Client: The target is Protein SCAI from Arthropoda, possibly just one domain of it.

Target sequence: MCFFYPTEQLQHNGSLFTLFLHSPLTAFCLICNILTVKMHLWERANSYVDRFITEASRLFTSKVKPDVSYIQFFGDDFLRLLLLRYVFCHVVLRHHRAFVGEQYLPRCQPPLPLASFLDEISLKKYVRELAKHLDVLSHFENFE

The starting design, a 76-residue minibinder: SAIEKAVEILKTEFGPSYDSIAKPLEKAIKEGDSKEVLLIILQFILAHPDRFAEIKKSDPDLYKDFVDSLKEIYNQ

Predicted complex (target, then binder):
């Protein structure tokens, strides 16, 4: 049985936030103190991250009227991916018990069109399901 | 380098606005932290939507060069 070792990704220079941009599931595992994950569990966990990204993309195009700068991001596949991972980071950190407080949030916020976008029930659901799948639901709160 | 190209474009096209990130960006570059460089630049362009959109409209080749440099930084 093969294992993935999320903490081995931390050998590079970078903050937690930059890790979310490059390896969102690895960053998630780090903040939840998950040292090893069985490969098939890792693959399934990635599917929850992918579902989050897909749903966030859908919400940006169908429900939120984003500012012009965000329209530019959604026209470029690379920039769109970075923005959606930024959203994932925000939703995860907003609901993680260890990251309560402004000092843990990204220092420069993008001008997101609506504050409620980050509290969208469908996005919180995928983070909750990811946490449940990895048996770290106790690390999180306020998924109401 | 990709970092030098991106920084040159930011200085040229954003003028005094670049000053807001000059110090933290220089520090990240000096430390060789390409992931932090990318983060600082990403947050900066998100904070300046009108200017970034204008660059794309008026100079699409420069815009493409800038985005390509960010992709290259991302892959470092």
């Amino acid at each position: 049985m093969c294992f993935f070792y999320p903490t081995e990704q931390l050998q590079h220079n970078g903050s937690l936030f930059t890790l979310f941009l490059h390896s969102p599931l690895t960053a998630f595992c780090l903040i939840c103190n998950i040292l090893t994950v069985k490969m098939h569990l890792w693959e399934r966990a990635n599917s929850y991250v992918d579902r989050f990204i897909t749903e966030a993309s859908r919400l940006f195009t169908s429900k939120v009227k984003p500012d012009v700068s965000y329209i530019q991001f959604f026209g470029d596949d690379f920039l769109r991916l970075l923005l959606l991972r930024y959203v994932f980071c925000h939703v995860v950190l907003r609901h993680h018990r260890a990251f309560v407080g402004e000092q843990y949030l990204p220092r420069c916020q993008p001008p997101l069109p609506l504050a409620s976008f980050l509290d969208e029930i469908s996005l919180k659901k995928y983070v909750r399901e990811l946490a449940k799948h990895l048996d770290v639901l106790s690390h999180f709160e306020n998924f109401e | 380098s990709a970092i030098e190209k991106a920084v040159e474009i930011l200085k040229t096209e954003f003028g005094p606005s670049y000053d807001s990130i000059a110090k933290p960006l220089e520090k990240a570059i000096k430390e060789g932290d390409s992931k932090e460089v990318l983060l600082i630049i990403l947050q900066f362009i998100l904070a300046h939507p009108d200017r970034f959109a204008e660059i794309k409209k008026s100079d699409p080749d420069l815009y493409k060069d800038f985005v390509d440099s960010l992709k290259e930084i991302y892959n470092q």

What is the site like?

Consultant: It is largely helical and rich in aromatic and aliphatic side chains. The binder's third helix lays L39, L42, I45 and L46 across target F17, T18, Y70, F73 and L82, while its fifth helix meets target H22, F78 and R85. All structures and effects on binding here are computed estimates, not measurements.

Client: For the first round, should the binder's E31L variant bind worse than its parent, the best design so far?

Consultant: No, it should bind about the same. Position 31, on helix 2, has no lasting contact with the target as either glutamate or leucine, so the new hydrophobic group has no partner there. Binder L46 picks up target Y86, but the parent stays.

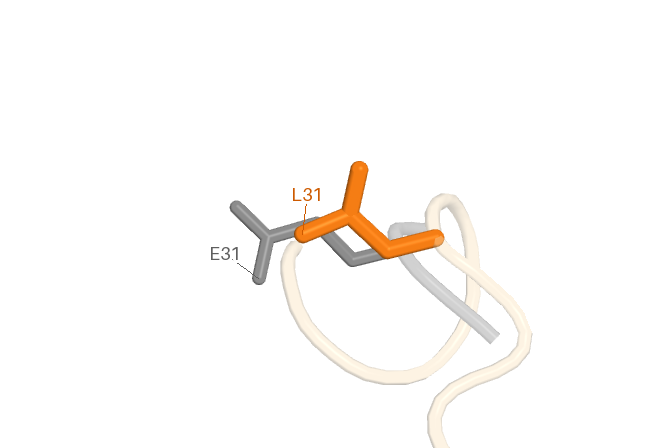
E31L, with the old side chain gray and the new one orange; target residues, blue in close-ups, are too distant to appear here. Throughout, dashed lines are the polar contacts of just the one model drawn; some don't hold up in repeat predictions, and the text doesn't count them.

Client: Tell me whether binding rises after F52Y.

Consultant: No, it is predicted to fall. Binder F52, on helix 4, only grazes target L79, and with tyrosine there is no reliable placement of the binder. The added hydroxyl may be unwelcome in nonpolar surroundings.

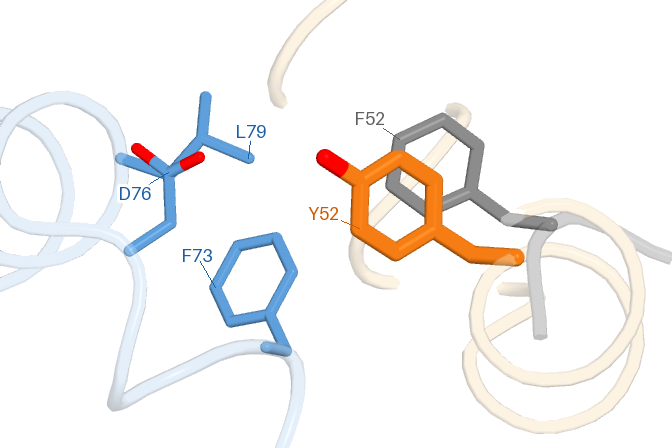
F52Y, with target F73, D76 and L79.

Client: Is binding better after E36S, or not?

Consultant: Not better; it is predicted to be unchanged. E36 on binder helix 3 brushes target S15 and T18, and serine brushes G14 instead. The binder shifts and its L46 leaves target Y70. The glutamate seems to contribute little, and the parent stays.

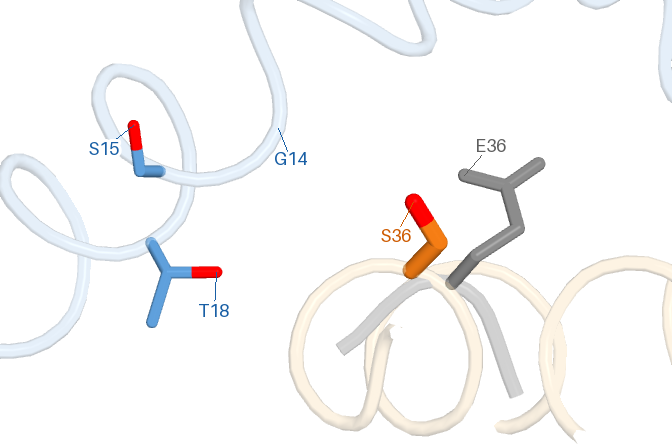
E36S, with target G14, S15 and T18.

Client: Should the Q43T variant bind worse than the parent?

Consultant: Yes, it should be worse. Binder Q43 rests against target C108, whereas the threonine variant has no dependable bound arrangement. Threonine is shorter and branches near the backbone, so it may lose reach or suit helix 3 poorly.

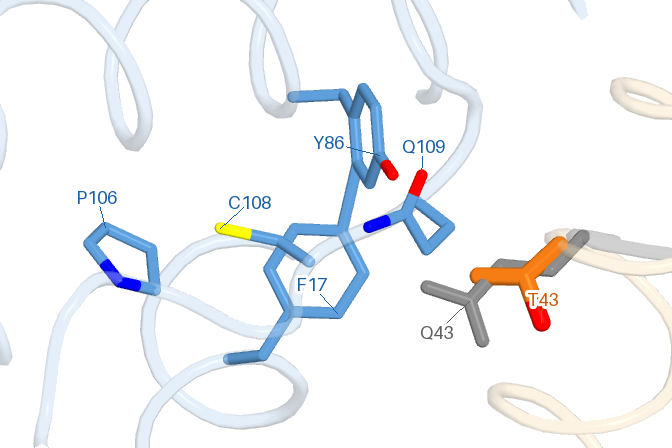
Q43T, with target F17, Y86, P106, C108 and Q109.

Client: Does binding rise after K71F?

Consultant: No, predicted binding falls sharply. K71 on binder helix 5 lies against target F78. A second ring might seem a natural partner, but the variant cannot be placed with confidence. Lysine's flexible stem and charged tip may suit this spot better.

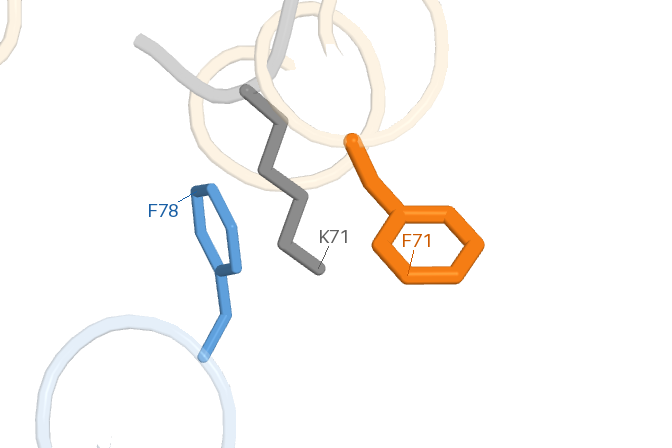
K71F, with target F78.

Client: Is binding better after K35W, or not?

Consultant: Not better; it is expected to stay level. Tryptophan meets the same target residues as lysine, T18 and H22, while binder Y74 loses its packing and backbone hydrogen bond with H22. The larger side chain finds no new partner and is not kept.

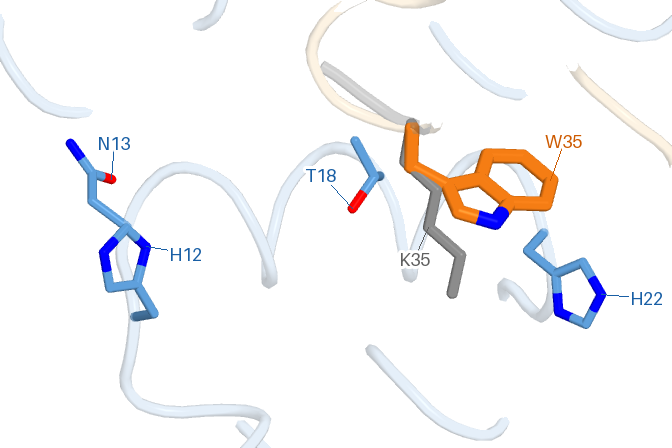
K35W, with target H12, N13, T18 and H22.

Client: Should we expect L46A to bind worse than the parent?

Consultant: Yes, far worse in the prediction. Binder L46 sits against target Y70 and F73, and with alanine no convincing complex emerges. A lone methyl probably cannot fill the space beside those rings.

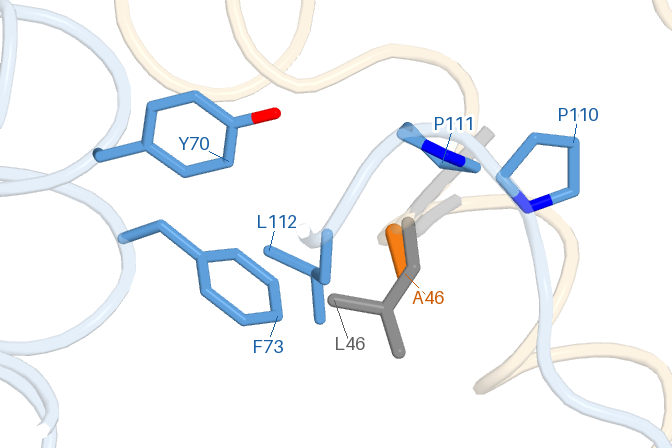
L46A, with target Y70, F73, P110, P111 and L112.

Client: Tell me whether binding rises after A53H.

Consultant: Yes, it is predicted to rise, and A53H enters the parent. Alanine on binder helix 4 just reaches target Q72; histidine lightly touches both S69 and Q72, while binder Q43 loses target C108. A polar ring may suit those polar neighbours, but such faint contacts hardly explain the gain.

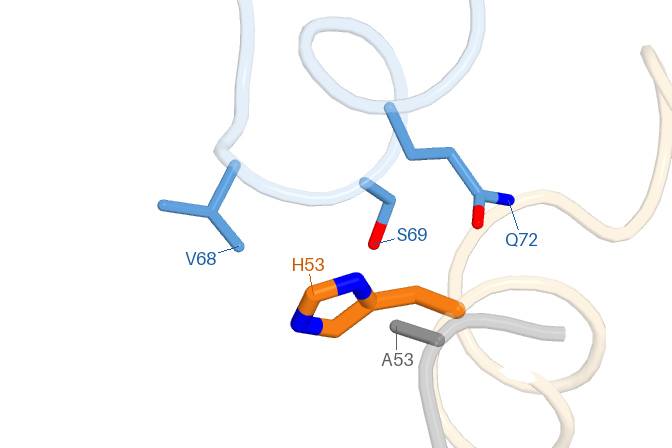
A53H, with target V68, S69 and Q72.

Client: On that parent, is binding better after K71S, or not?

Consultant: Not better; it is modelled as worse. Serine still touches target F78, and binder V67 gains target L79, so the contacts give no clear cause. With phenylalanine also unfavorable here, lysine's charge or flexible length may matter.

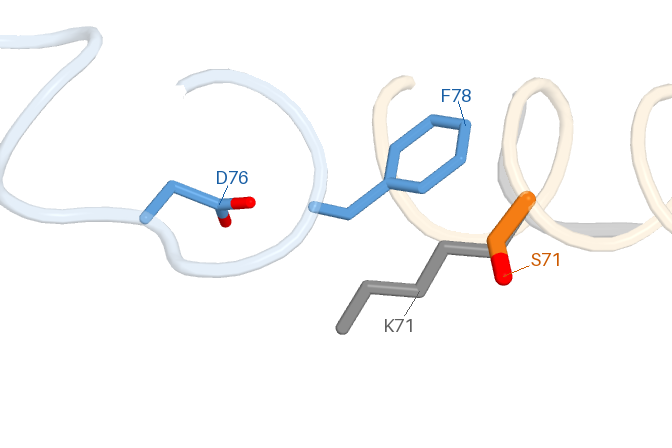
K71S, with target D76 and F78.

Client: Should the P49V variant bind worse than the parent?

Consultant: No, it should bind far better. Proline on binder helix 4 contacts target S69 and Y70. Valine keeps both, adds target F73 and P110, and hydrogen bonds through its backbone to target Q72 and the backbone of Q109. Proline lacks an amide hydrogen, so replacing it plausibly frees the backbone to pair with the target's loop, while valine supplies compact hydrophobic packing.

Nearby, binder Q43 trades a hydrogen bond to target Y86 for contact with F17 and P106. Binder L46 gains target Y86 but loses a backbone hydrogen bond to Y70, and binder I45 leaves target F73. The parent becomes A53H+P49V.

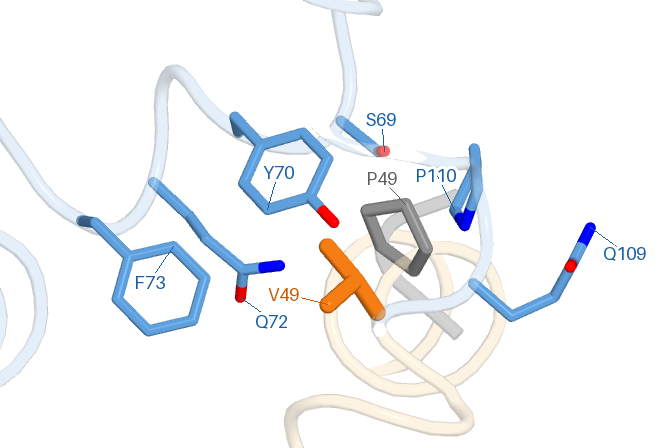
P49V, with target S69, Y70, Q72, F73, Q109 and P110.

Client: Does binding rise after K35Y?

Consultant: No, it is expected to fall. Lysine lies against target H22, while tyrosine meets T18 and L21 and the binder shifts. Binder L39, L42 and Q43 gain target Y86, F73 and C108 respectively, but Q43 loses target F17 and P106, and binder L46 loses Y86. Tryptophan is tolerated on the starting design, so the shift is a likelier cause than bulk alone.

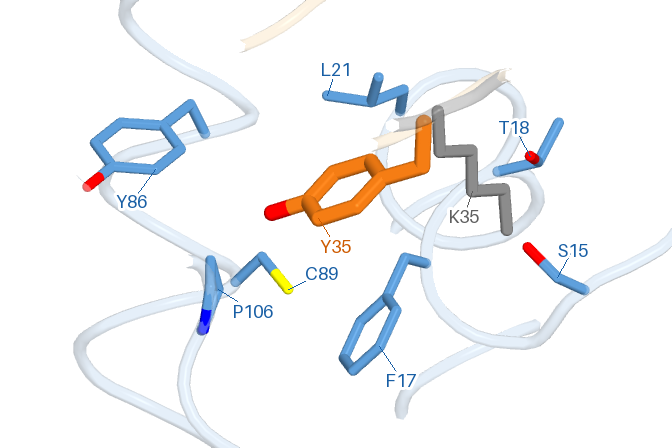
K35Y, with the old binder laid onto the new pose, near target F17, T18, L21 and Y86.

Client: Is binding better after L42F, or not?

Consultant: Better, yes, by prediction. Leucine on binder helix 3 touches target L21 and L82; phenylalanine reaches F73, L82, L83 and Y86. Its broad ring probably fills this aromatic and aliphatic patch more completely. Binder I45 also regains target F73, although binder Q43 and F52 lose target F17 and L79 respectively. The parent is now A53H+P49V+L42F.

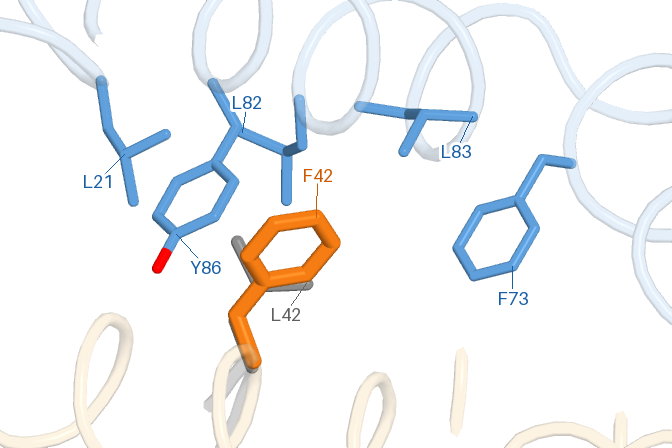
L42F, with target L21, F73, L82, L83 and Y86.

Client: Should Q43E bind worse than this parent?

Consultant: No, it should be about the same. Glutamine touches target P106, whereas glutamate lies against target Y86 and hydrogen bonds to it. Binder Y74 also gains a backbone hydrogen bond to target H22. It looks like an even trade between side chains of similar length, and the mutation is not kept.

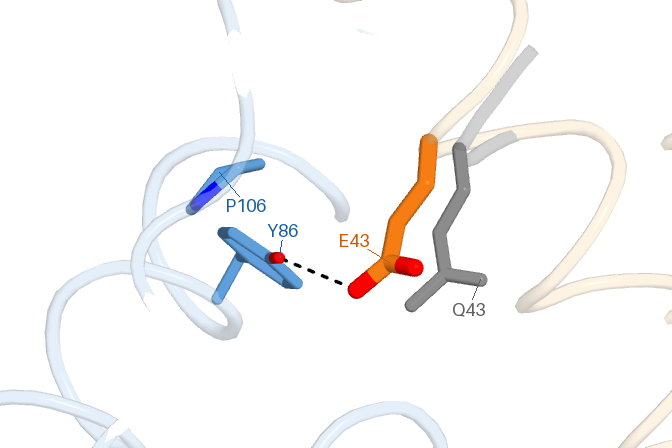
Q43E, with target Y86 and P106.

Client: Tell me whether binding rises after S20E.

Consultant: No, predicted binding stays flat. Serine on binder helix 2 has no steady partner on the target, and glutamate forms a salt bridge with target R107. Binder Q43 gains a hydrogen bond to target Y86 and binder Y74 meets target L82, but binder Y63 loses its packing against target Q72. The charge pair may barely repay the cost of shedding water. The parent stays.

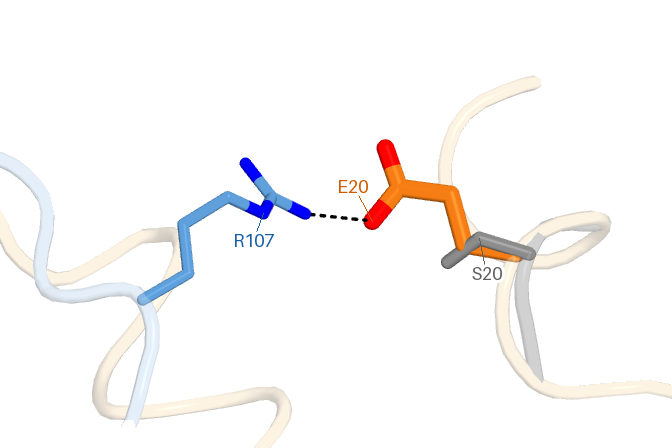
S20E, with target R107.

Client: Is binding better after D50P, or not?

Consultant: Not better; it is computed as unchanged. Both residues rest against target P110. Binder Q43 adds a hydrogen bond to target Y86, and binder V49 and F52 add packing with target Q109 and L79 respectively, without evident benefit. Proline is probably tolerated because it sits early in helix 4, but it is not carried forward.

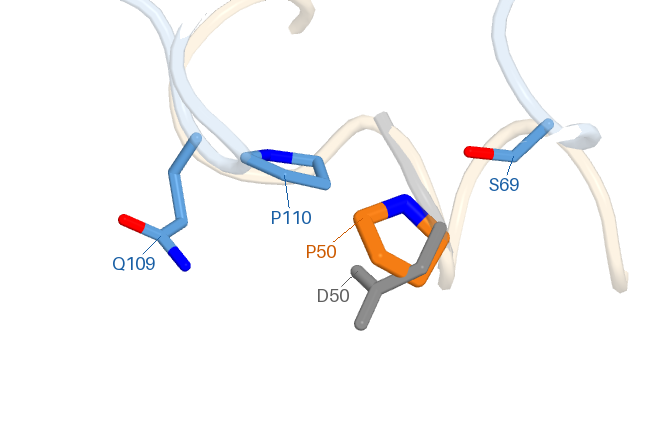
D50P, with target S69, Q109 and P110.

Client: Should the L46F variant bind worse than the parent?

Consultant: Yes, it should be worse. Phenylalanine retains leucine's contacts with target F73 and Y86 and its backbone hydrogen bond with Q109, and adds L83 and C108. However, binder F42 loses target L83. Two rings a helical turn apart may be competing for one patch.

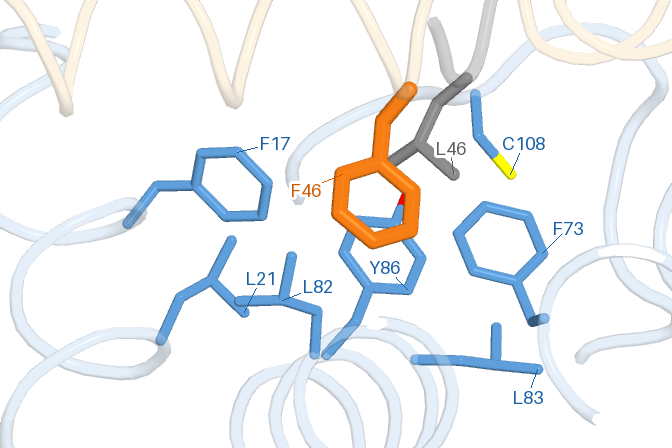
L46F, with target F73, L83, Y86 and C108 among the residues drawn.

Client: Does binding rise after Y74S?

Consultant: No, it is predicted to stay flat. Tyrosine on binder helix 5 touches target H22 and F78 and hydrogen bonds to R85; serine keeps only F78. Binder L38 and Q43 gain target F78 and F17 respectively, while binder F42 loses target F73 and Y86. The contacts do not explain why these losses cost so little. The parent keeps its tyrosine.

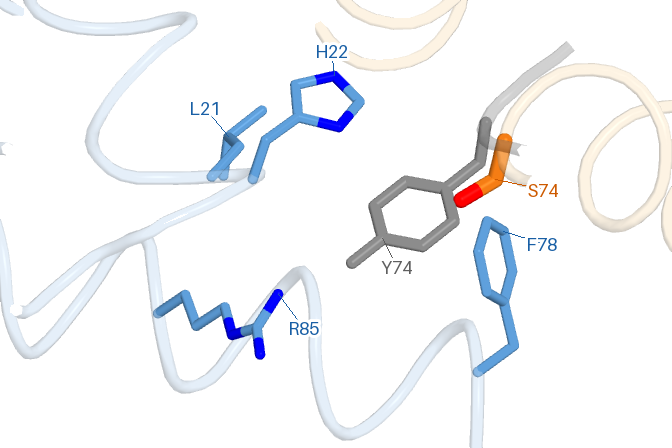
Y74S, with target L21, H22, F78 and R85.

Client: In this round, is binding better after L46W, or not?

Consultant: Not better; it is expected to be worse. Tryptophan keeps target F73 and reaches Y70, L83, C108, L112 and P113, but gives up leucine's contact with Y86 and backbone bond with Q109. Binder V49 loses its own bond to Q109, binder V49 and D50 both leave target P110, and D50 approaches the like charge of target D67. Binder Q43 does gain hydrogen bonds to target Y86 and the R107 backbone, but the bulky ring seems to pry the binder from the loop it pairs with.

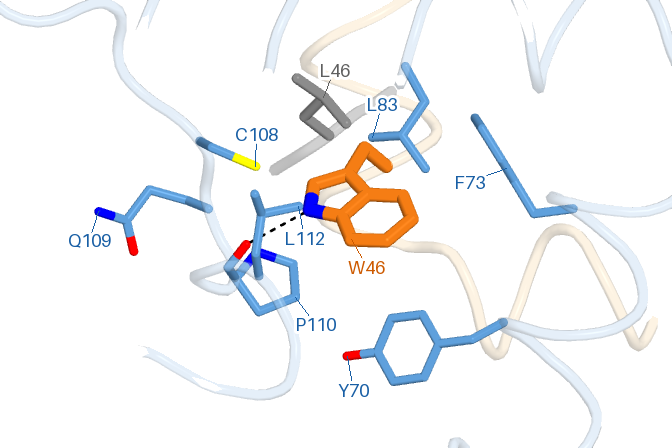
L46W, with target Y70, F73, L83, C108, Q109, P110 and L112.

Client: Which design comes out best overall?

Consultant: A53H+P49V+L42F, which is predicted to bind far better than the start and has a confidently modelled interface.

Its sequence: SAIEKAVEILKTEFGPSYDSIAKPLEKAIKEGDSKEVLLIIFQFILAHVDRFHEIKKSDPDLYKDFVDSLKEIYNQ

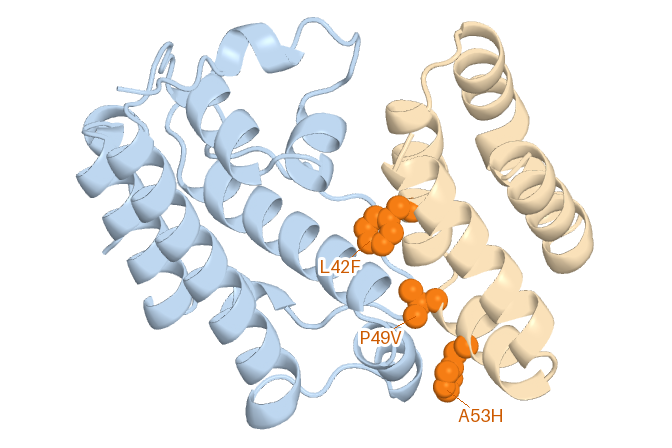
The final complex, with the target pale blue, the binder pale orange and the side chains changed by A53H+P49V+L42F as orange spheres.

Client: So what does this target want from a binder?

Consultant: The predictions favor closely fitted hydrophobic side chains around target F73, L82, L83 and Y86: phenylalanine at binder position 42 and leucine at 46, flanked by L39 and I45. At binder 49 they favor valine over proline, with the backbones of 46 and 49 bonding to target Q109. Histidine is favored at binder 53, beside target S69 and Q72, for less clear reasons. Lysine is preferred at binder 71, where it lies on target F78 and, in the final design, forms a salt bridge with target D76.

On the binder, the predictions argue against shrinking L46 to alanine or enlarging it to an aromatic, against replacing K71, and against threonine at 43 or tyrosine at 35 or 52. The mutations tried at 20, 31, 36, 50 and 74 make little difference. Extra contacts alone do not ensure better predicted binding; added bulk appears to pay where it fills the hydrophobic patch and leaves the backbone pairing with the target's loop intact.